Nanobody variants against an HTH cro/C1-type domain-containing protein

The target is an HTH cro/C1-type domain-containing protein, with this sequence: MTEQFSRWDSAEYLKTEEDMANYLDACMEEAGDDPAFIAKALGTIARARGMTQVARDAGLSRESLYRALSGEGNPEFGTILKVVKALGLKLHAST

The starting nanobody, numbered sequentially along its chain, was: QVQLQESGGGLVQAGGSLRLSCAASGNIRKLLGIGWYRQAPGKEREFVAAIIIAGFTNYADSVKGRFTISRDNAKNTVYLQMNSLKPEDTAVYYCASEGGEYWGQGTQVTVSS

The two are predicted to dock like this:
């Protein structure tokens, strides 16, 4: 069965900054070694915050941000750090 | 590459309860969430409930307070607990991944008055 139906978007569930951080943490636990997966997770958070504003804060064009977070490329780590900062997130290490 | 399989449908009296299961298999490492949809005869398929990674949930207004969605990560299974069932809940219930990339085959729920 390949019919298209109305779809839900994970971004709709992310209302607060805490939601967004918890979402990223869960994605990191699930497949944090997969750059495409994590880029798409950041894309979900960016949609929840507003893609235009996130692009502006990251110093990227909207097209560059979309492409970087689509999961279809391999964005440079520097780009990922700009996005993380623009989303208001801080990275921490734990064991 | 992901297979979704519903179970737990059947015939139940109004006011009764059923629990549907959606078992996920295959390449599920990156499966971010599972939602339930339903389609009654002659109607469009409609959203019922979803649960995503980190445990966030959402429900259609028509089922809030009666249905509860949950996930057992050890079994890779999502459950839909349906209480206080009404005849208007009669439908084929489908589980689907986020974005509708993968769908189950559906399970019939019939609520008799």
């Amino acid at each position: 069965m390949t019919e298209q139906f109305s779809r839900w978007d994970s971004a709709e569930y992310l209302k607060t900054e805490e939601d967004m951080a918890n979402y990223l943490d869960a994605c990191m636990e699930e497949a944090g070694d997969d750059p495409a997966f994590i880029a798409k997770a950041l894309g979900t958070i960016a949609r929840a915050r507003g893609m235009t504003q996130v692009a502006r804060d990251a110093g990227l064009s909207r097209e560059s941000l979309y492409r970087a977070l689509s999961g279809e490329g391999n964005p440079e780590f520097g780009t990922i750090l700009k996005v993380v900062k623009a989303l208001g997130l801080k990275l921490h290490a734990s064991t | 590459q992901v297979q979704l399989q519903e179970s737990g449908g059947g015939l139940v009296q109004a006011g009764g309860s059923l629990r549907l299961s959606c078992a996920a298999s295959g390449n599920i490492r990156k499966l971010l969430g599972i939602g339930w949809y339903r389609q009654a005869p002659g109607k469009e398929r409609e959203f019922v409930a979803a649960i995503i990674i980190a445990g966030f949930t959402n429900y259609a207004d028509s089922v809030k307070g009666r249905f509860t969605i949950s996930r057992d990560n050890a079994k890779n299974t999502v459950y839909l607990q349906m209480n206080s069932l009404k005849p208007e809940d009669t439908a084929v219930y489908y589980c689907a991944s986020e974005g509708g990339e993968y769908w189950g085959q559906g399970t019939q729920v019939t609520v008799s008055s």

All the structures and binding outcomes here came from prediction, and none was measured.

The first variant, G100Q in CDR3, left predicted binding essentially unchanged. The glycine had no consistent contact with the target, and the glutamine only grazed the target's Trp8, so the extra atoms apparently had little to do. The starting design remained the parent, the design on which the next substitution was made.

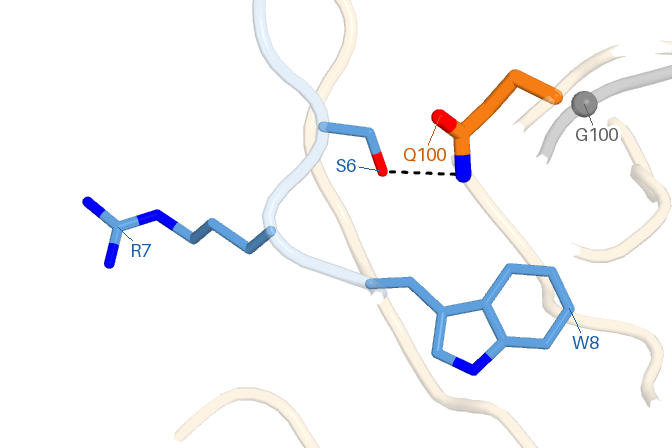
G100Q near target Ser6, Arg7 and Trp8, with the old side chain gray, the new one orange and target residues blue. Each close-up shows one of several predicted models, with close polar atoms joined by dashes; the description keeps to bonds found in a majority of the models.

R29H, in CDR1, was predicted to destabilize the complex. The arginine had formed a salt bridge with target Asp33, hydrogen-bonded to the backbone of target Glu30 and rested against target Ala31. Histidine is shorter and mostly neutral, which may make it a poor match for this acidic patch, but the variant could not be placed reliably on the target.

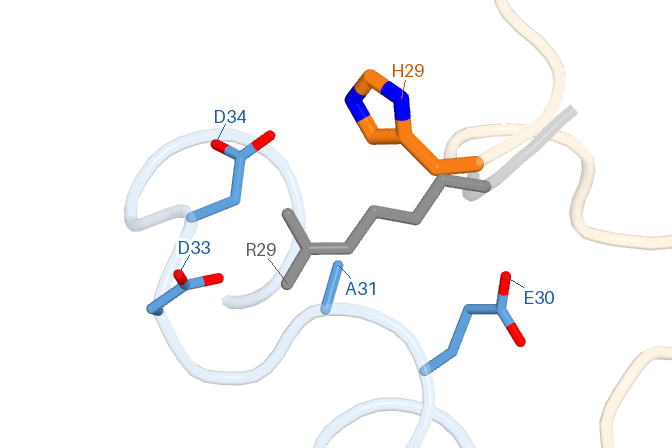
R29H with target Glu30, Ala31, Asp33 and Asp34.

Next door, K30S also reduced predicted binding. The lysine had lain against the target's Ala31, Asp34 and Phe37, pairing its charge with Asp34. Serine offers neither the long hydrocarbon stem nor the charged tip. That is a plausible cause, although the modelled pose was too uncertain to show the new contacts.

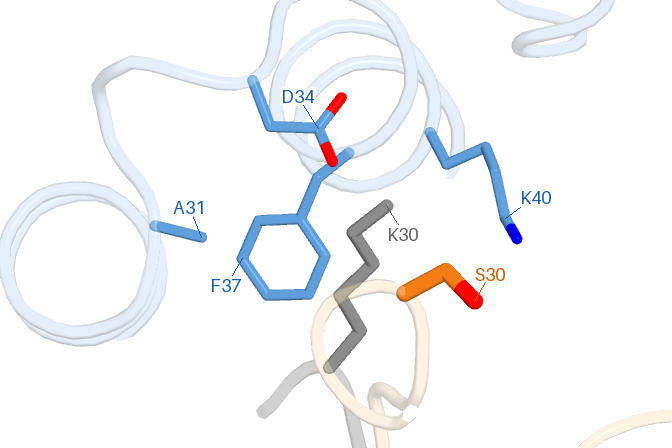
K30S with target Ala31, Asp34, Phe37 and Lys40.

With R29Y, predicted affinity fell. Tyrosine is large and can donate a hydrogen bond, but it cannot replace the arginine's salt bridge to target Asp33. No dependable pose emerged here either, though the result suggested that size alone was not enough.

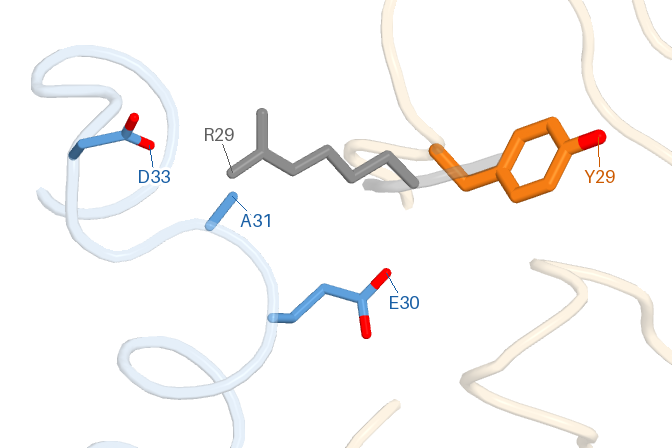
R29Y with target Glu30, Ala31 and Asp33.

N58G, in CDR2, was predicted to stabilize the complex. The asparagine had sat against target Tyr13, whereas the glycine scarcely reached it. Reduced contact does not by itself explain a gain, but removing the side chain may have relieved crowding beside the ring or let the backbone relax. This variant became the parent.

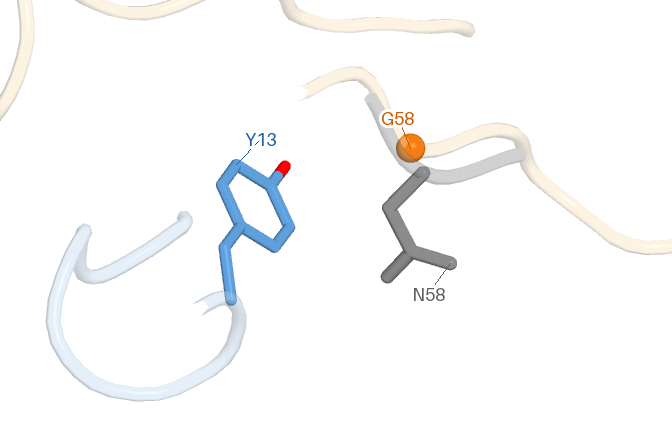
N58G beside target Tyr13.

G33E+S97P, spanning CDR1 and CDR3, was predicted to bind worse. Both original residues had only brushed target Trp8. The new Glu33 leaned on that tryptophan and hydrogen-bonded to target Ser10, while Pro97 made a faint contact with target Arg7. Binder Leu32 gained target Lys40, but binder Tyr37 lost Trp8, and binder Lys30 stopped packing against target Asp34 and Phe37. The glutamate may have displaced existing contacts, or the proline may have strained the backbone. The pair could not distinguish these possibilities.

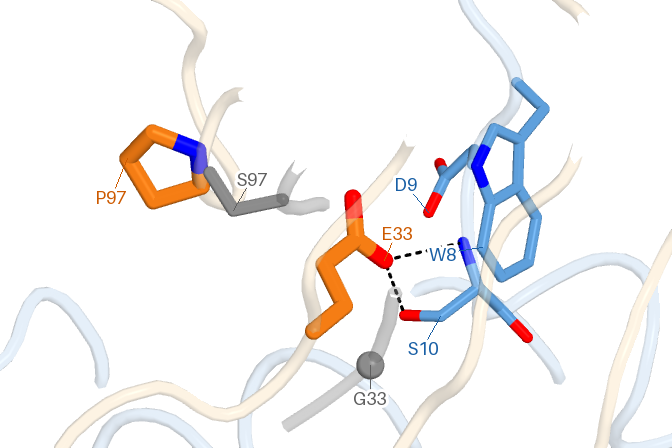
G33E+S97P with target Trp8, Asp9 and Ser10.

Predicted binding was reduced by F56I+E98D. In CDR2, Phe56 had covered the target's Tyr13, Leu14 and Asp19, and the smaller isoleucine missed Leu14. In CDR3, Asp98 kept the glutamate's contact with target Trp8 and its hydrogen bond to the Ser10 side chain, but lost the bond to the Ser10 backbone. It also stayed near the like charge of target Asp9. Binder Ala50 and Ile52 let go of Tyr13 as binder Phe47 picked it up. Shortened reach at either position could have been responsible.

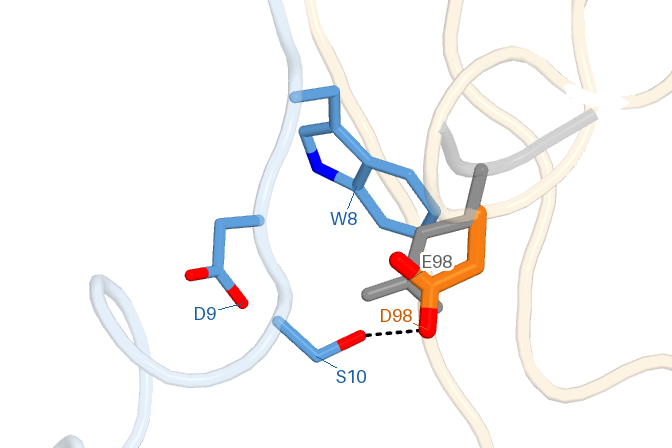
E98D with target Trp8, Asp9 and Ser10.

The R29P variant had lower predicted affinity. In this parent the arginine only skimmed target Glu30, as did the proline, so a lost salt bridge could not be the explanation. The visible change lay in CDR3, where Gly99 lost its backbone hydrogen bond to target Arg7. Taken with histidine and tyrosine, this hinted that position 29 might suit a long, flexible side chain, with effects beyond its own contacts.

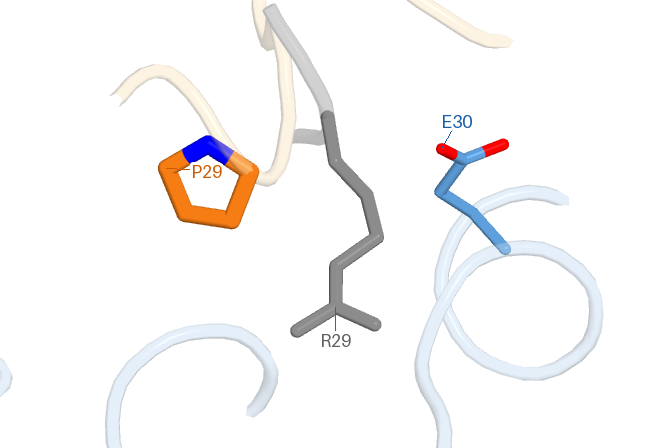
R29P beside target Glu30.

G35L, at the end of CDR1, was predicted to destabilize the complex. The leucine made real contact with target Trp8, which the glycine had hardly met, and binder Ala54 gained target Tyr23. However, binder Lys30 lost its packing with target Phe37 and Asp34, along with the salt bridge. Leucine normally suits an aromatic neighbor, but here its bulk may have shifted the way the two proteins sat together.

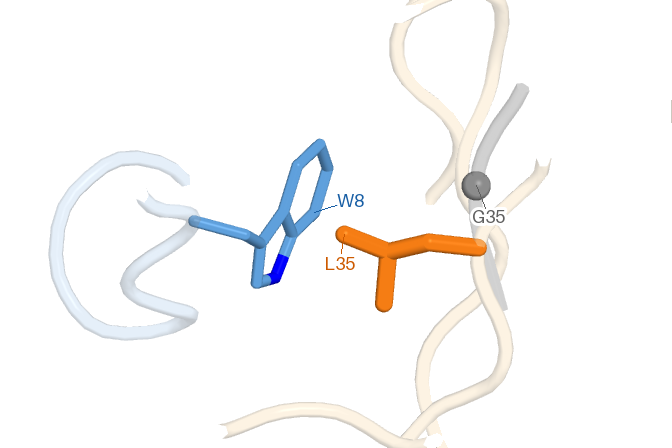
G35L beside target Trp8.

G33P was likewise predicted to bind worse. Proline turned a glancing contact with target Trp8 into a firm one, and the interface rearranged. Binder Arg71 and Glu98 formed salt bridges with target Glu30 and Arg47, respectively, and binder Phe56 reached target Asn22. Meanwhile binder Lys30 and Leu32 both came off target Phe37. The new charge pairs apparently did not make up for the disturbance, and position 33 may need the small size or flexibility of glycine.

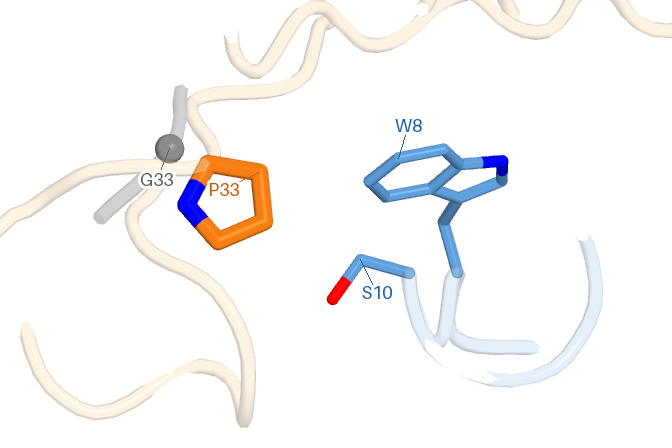
G33P with target Trp8 and Ser10, the old binder laid onto the new pose.

Predicted affinity fell sharply with A54L+E98M. In CDR2, Ala54 had lightly touched the target's helical residues Asn22, Tyr23 and Ala26. In CDR3, Glu98 had rested on target Trp8 and hydrogen-bonded to both the side chain and backbone of Ser10. Methionine would remove the like charge near target Asp9, but is a poor replacement for a carboxylate as a hydrogen-bond acceptor. The variant had no trustworthy pose in which to check either effect.

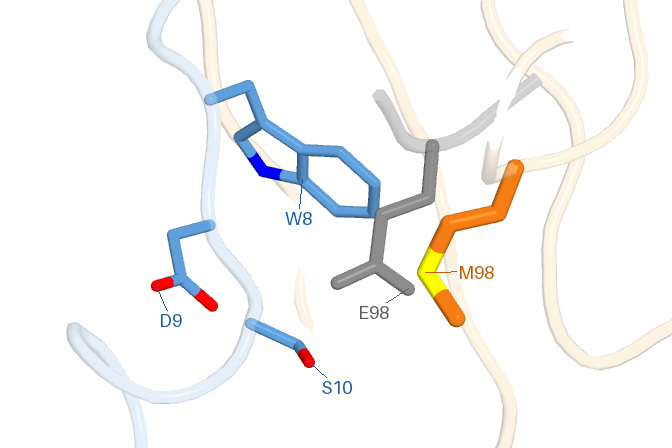
E98M with target Trp8, Asp9 and Ser10.

A54L on its own reduced predicted binding, though less severely. The leucine pressed against target Asn22 and Ala26, and binder Leu32 gained target Cys27, but binder Ile53 lost target Glu30. A large side chain may have nudged CDR2 out of position on the helix. Since both variants shared a parent, the comparison suggested that E98M had added to the earlier loss.

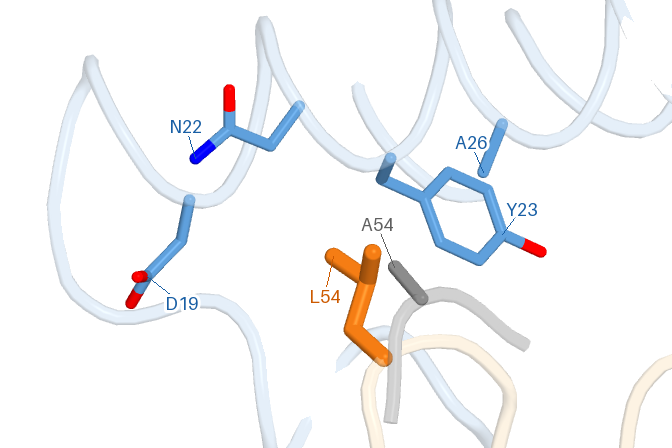
A54L with target Asp19, Asn22, Tyr23 and Ala26.

I52L+G99E, in CDR2 and CDR3, was predicted to stabilize the complex greatly. Leu52 kept the isoleucine's contacts with target Ser10, Tyr13 and Tyr23 while giving up Trp8. Gly99 had offered only a backbone hydrogen bond to target Arg7, whereas Glu99 extended to target Lys40 and formed a salt bridge. Binder Leu32 also met Lys40, and binder Arg29 paired with target Glu30.

Some packing was lost, between binder Lys30 and target Asp34 and Phe37, and between binder Phe56 and target Tyr13. The same Lys30 losses had appeared in less favorable variants, so they were evidently not decisive alone. The charge pair with Lys40 is an appealing explanation for the gain, but leucine's different branching may also have improved the fit, and neither substitution was tried separately. Both were carried into the new parent.

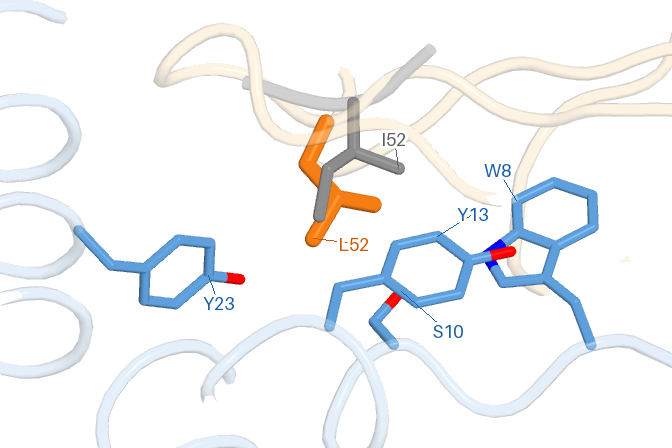
I52L with target Trp8, Ser10, Tyr13 and Tyr23.

With A54G, predicted binding was improved. In this parent the alanine lay against target Tyr23, while the glycine merely grazed target Ala26, and binder Ile53 lost Tyr23 as well. The contacts alone did not explain the gain. Still, glycine was favored over alanine and alanine had been favored over leucine, suggesting that this CDR2 turn needed clearance or backbone freedom beside the helix. This variant became the parent.

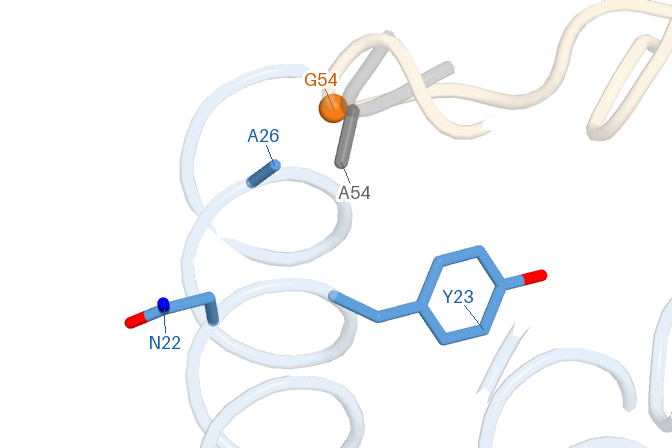
A54G with target Asn22, Tyr23 and Ala26.

I53V+G100A made no appreciable difference to predicted affinity. The shorter valine held on to the target's Ala26, Cys27 and Glu30 but no longer reached Phe37. Ala100 settled against target Arg7, which the glycine had only brushed, and binder Glu99 lost its salt bridge with target Lys40. Gains and losses may have cancelled, or that salt bridge may have mattered less than it seemed. The parent was kept.

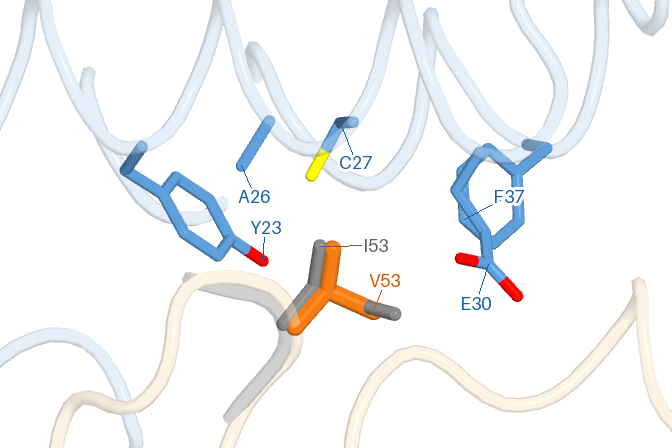
I53V with target Tyr23, Ala26, Cys27, Glu30 and Phe37.

Predicted binding was also unchanged with S97E, at the base of CDR3. Serine and glutamate both stayed at the fringe of target Trp8, and the added charge found no partner on the target. Binder Tyr37 gained a hydrogen bond to the Trp8 backbone without an evident benefit, and the substitution was not carried forward.

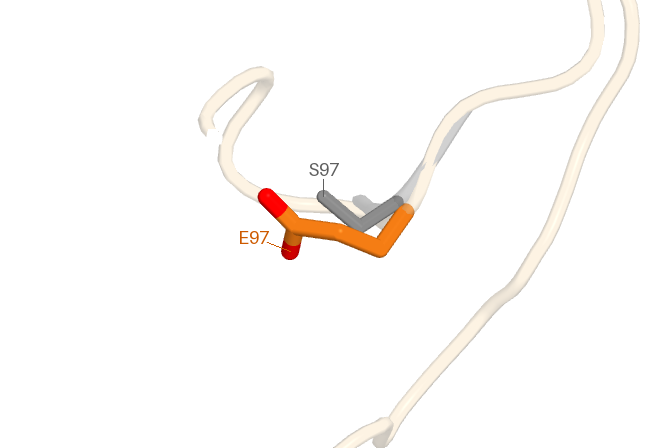
S97E, with no target residue close enough to be drawn.

T57S+G58Y, in CDR2, was predicted to bind much worse. Both original residues had been in slight contact with target Tyr13. Ser57 lost that contact, while Tyr58 lay against Tyr13 and hydrogen-bonded to its backbone. Farther away, binder Tyr37 and Arg45 came off target Phe5, binder Leu32 lost target Ala41, and binder Glu44 moved up against the like charge of target Glu3. A bulky ring tilting the nanobody would fit the earlier preference for glycine at 58, though T57S may have contributed.

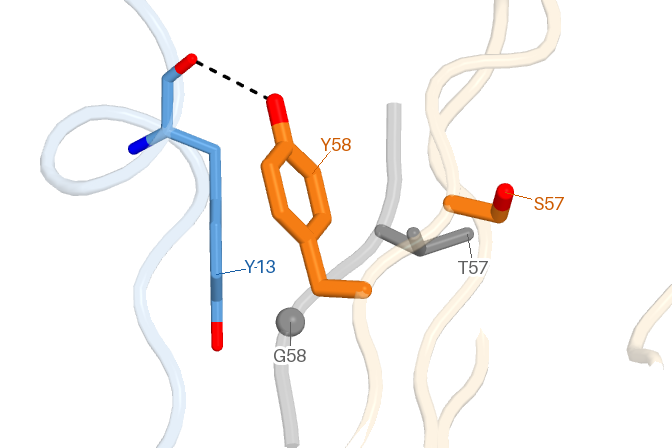
T57S+G58Y beside target Tyr13.

L32I+I34L, in CDR1, brought a large fall in predicted affinity. Leu32 had spanned the target's Phe37, Lys40 and Ala41, but isoleucine retained only Phe37. Position 34 remained marginal to target Trp8. Binder Phe56 regained target Tyr13, while binder Leu52 lost target Tyr23, binder Ile53 lost Phe37 and binder Tyr37 lost target Arg7. Neither substitution altered the side chain's size, so branching probably mattered, whether at the interface through residue 32 or within the nanobody through residue 34.

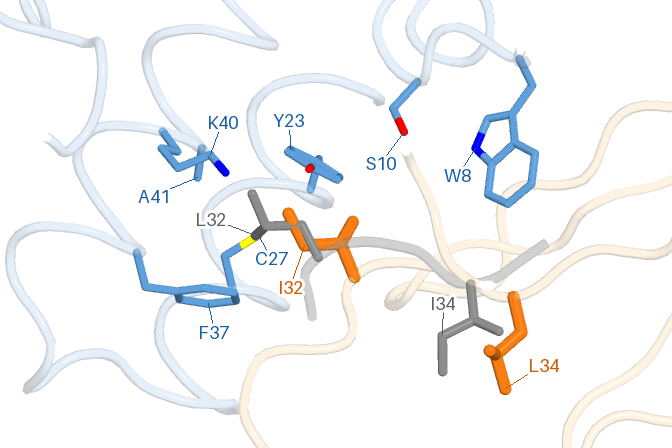
L32I+I34L with target Trp8, Ser10, Tyr23, Cys27, Phe37, Lys40 and Ala41.

L31K, also in CDR1, was predicted to destabilize the complex substantially. The leucine had only a slight contact with target Phe37, and the lysine had no lasting contact with the target. So small a change at the interface did not account for the result. Leu31 may have supported the shape of its loop, or another positive charge may have been unfavorable after binder Arg29 and Lys30.

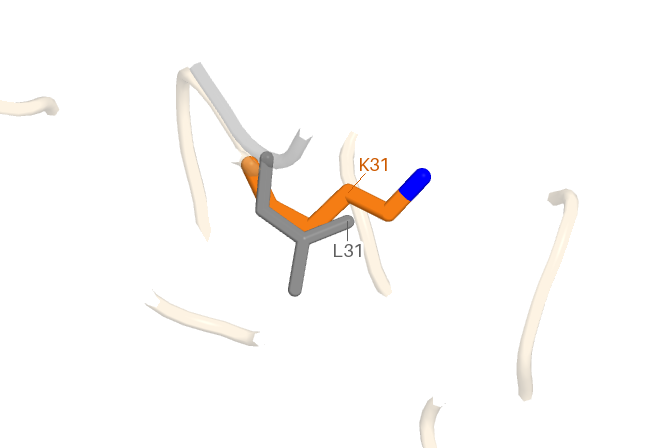
L31K, with no target residue close enough to be drawn.

The best design overall carried I52L+A54G+N58G+G99E. It was predicted to bind far better than the starting nanobody, with a confidently modelled interface, and its sequence was: QVQLQESGGGLVQAGGSLRLSCAASGNIRKLLGIGWYRQAPGKEREFVAAILIGGFTGYADSVKGRFTISRDNAKNTVYLQMNSLKPEDTAVYYCASEEGEYWGQGTQVTVSS

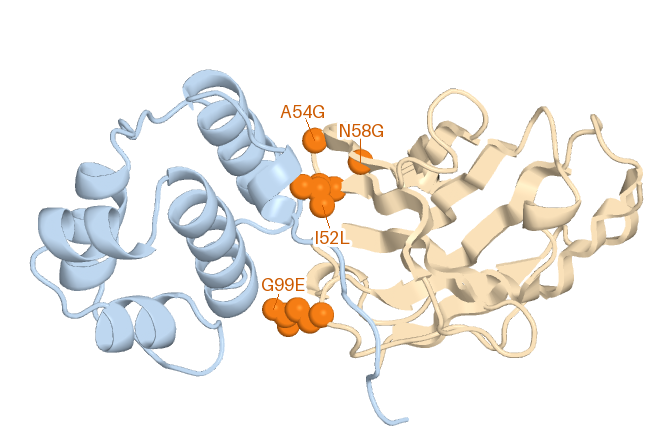
The final complex, with the target pale blue, the binder pale orange and side chains that differ from the start as orange spheres.

The predictions favor a binder that holds the target's N-terminal loop with aromatic and other nonpolar groups. Binder Tyr37, Arg45 and Trp103 met target Phe5, while binder Tyr37, Phe47 and Ala50 surrounded target Trp8, although these positions were never varied. Binder Glu98 added contact with Trp8 and a hydrogen bond to target Ser10, and variants that shortened it or made it nonpolar fared worse in the predictions.

Along the target's helices, the models favor well-shaped hydrophobic side chains on the binder: Leu52 against Ser10, Tyr13 and Tyr23, Phe56 against Leu14, Asp19, Asn22 and Tyr23, isoleucine or possibly valine at 53 against Ala26, Cys27 and Glu30, and Leu32 against Phe37, Lys40 and Ala41. Around these they favor complementary charges, with binder Arg29 facing target Asp33 and binder Glu99, introduced together with Leu52, facing target Lys40. They also support keeping binder Lys30 and Leu31, while positions 97 and 100 tolerated some change without gain.

What the predictions chiefly argue against is added bulk at binder positions 33, 35, 54 and 58. Larger residues there could make new contacts while others were lost elsewhere, and glycine was the favored residue among those tried at each.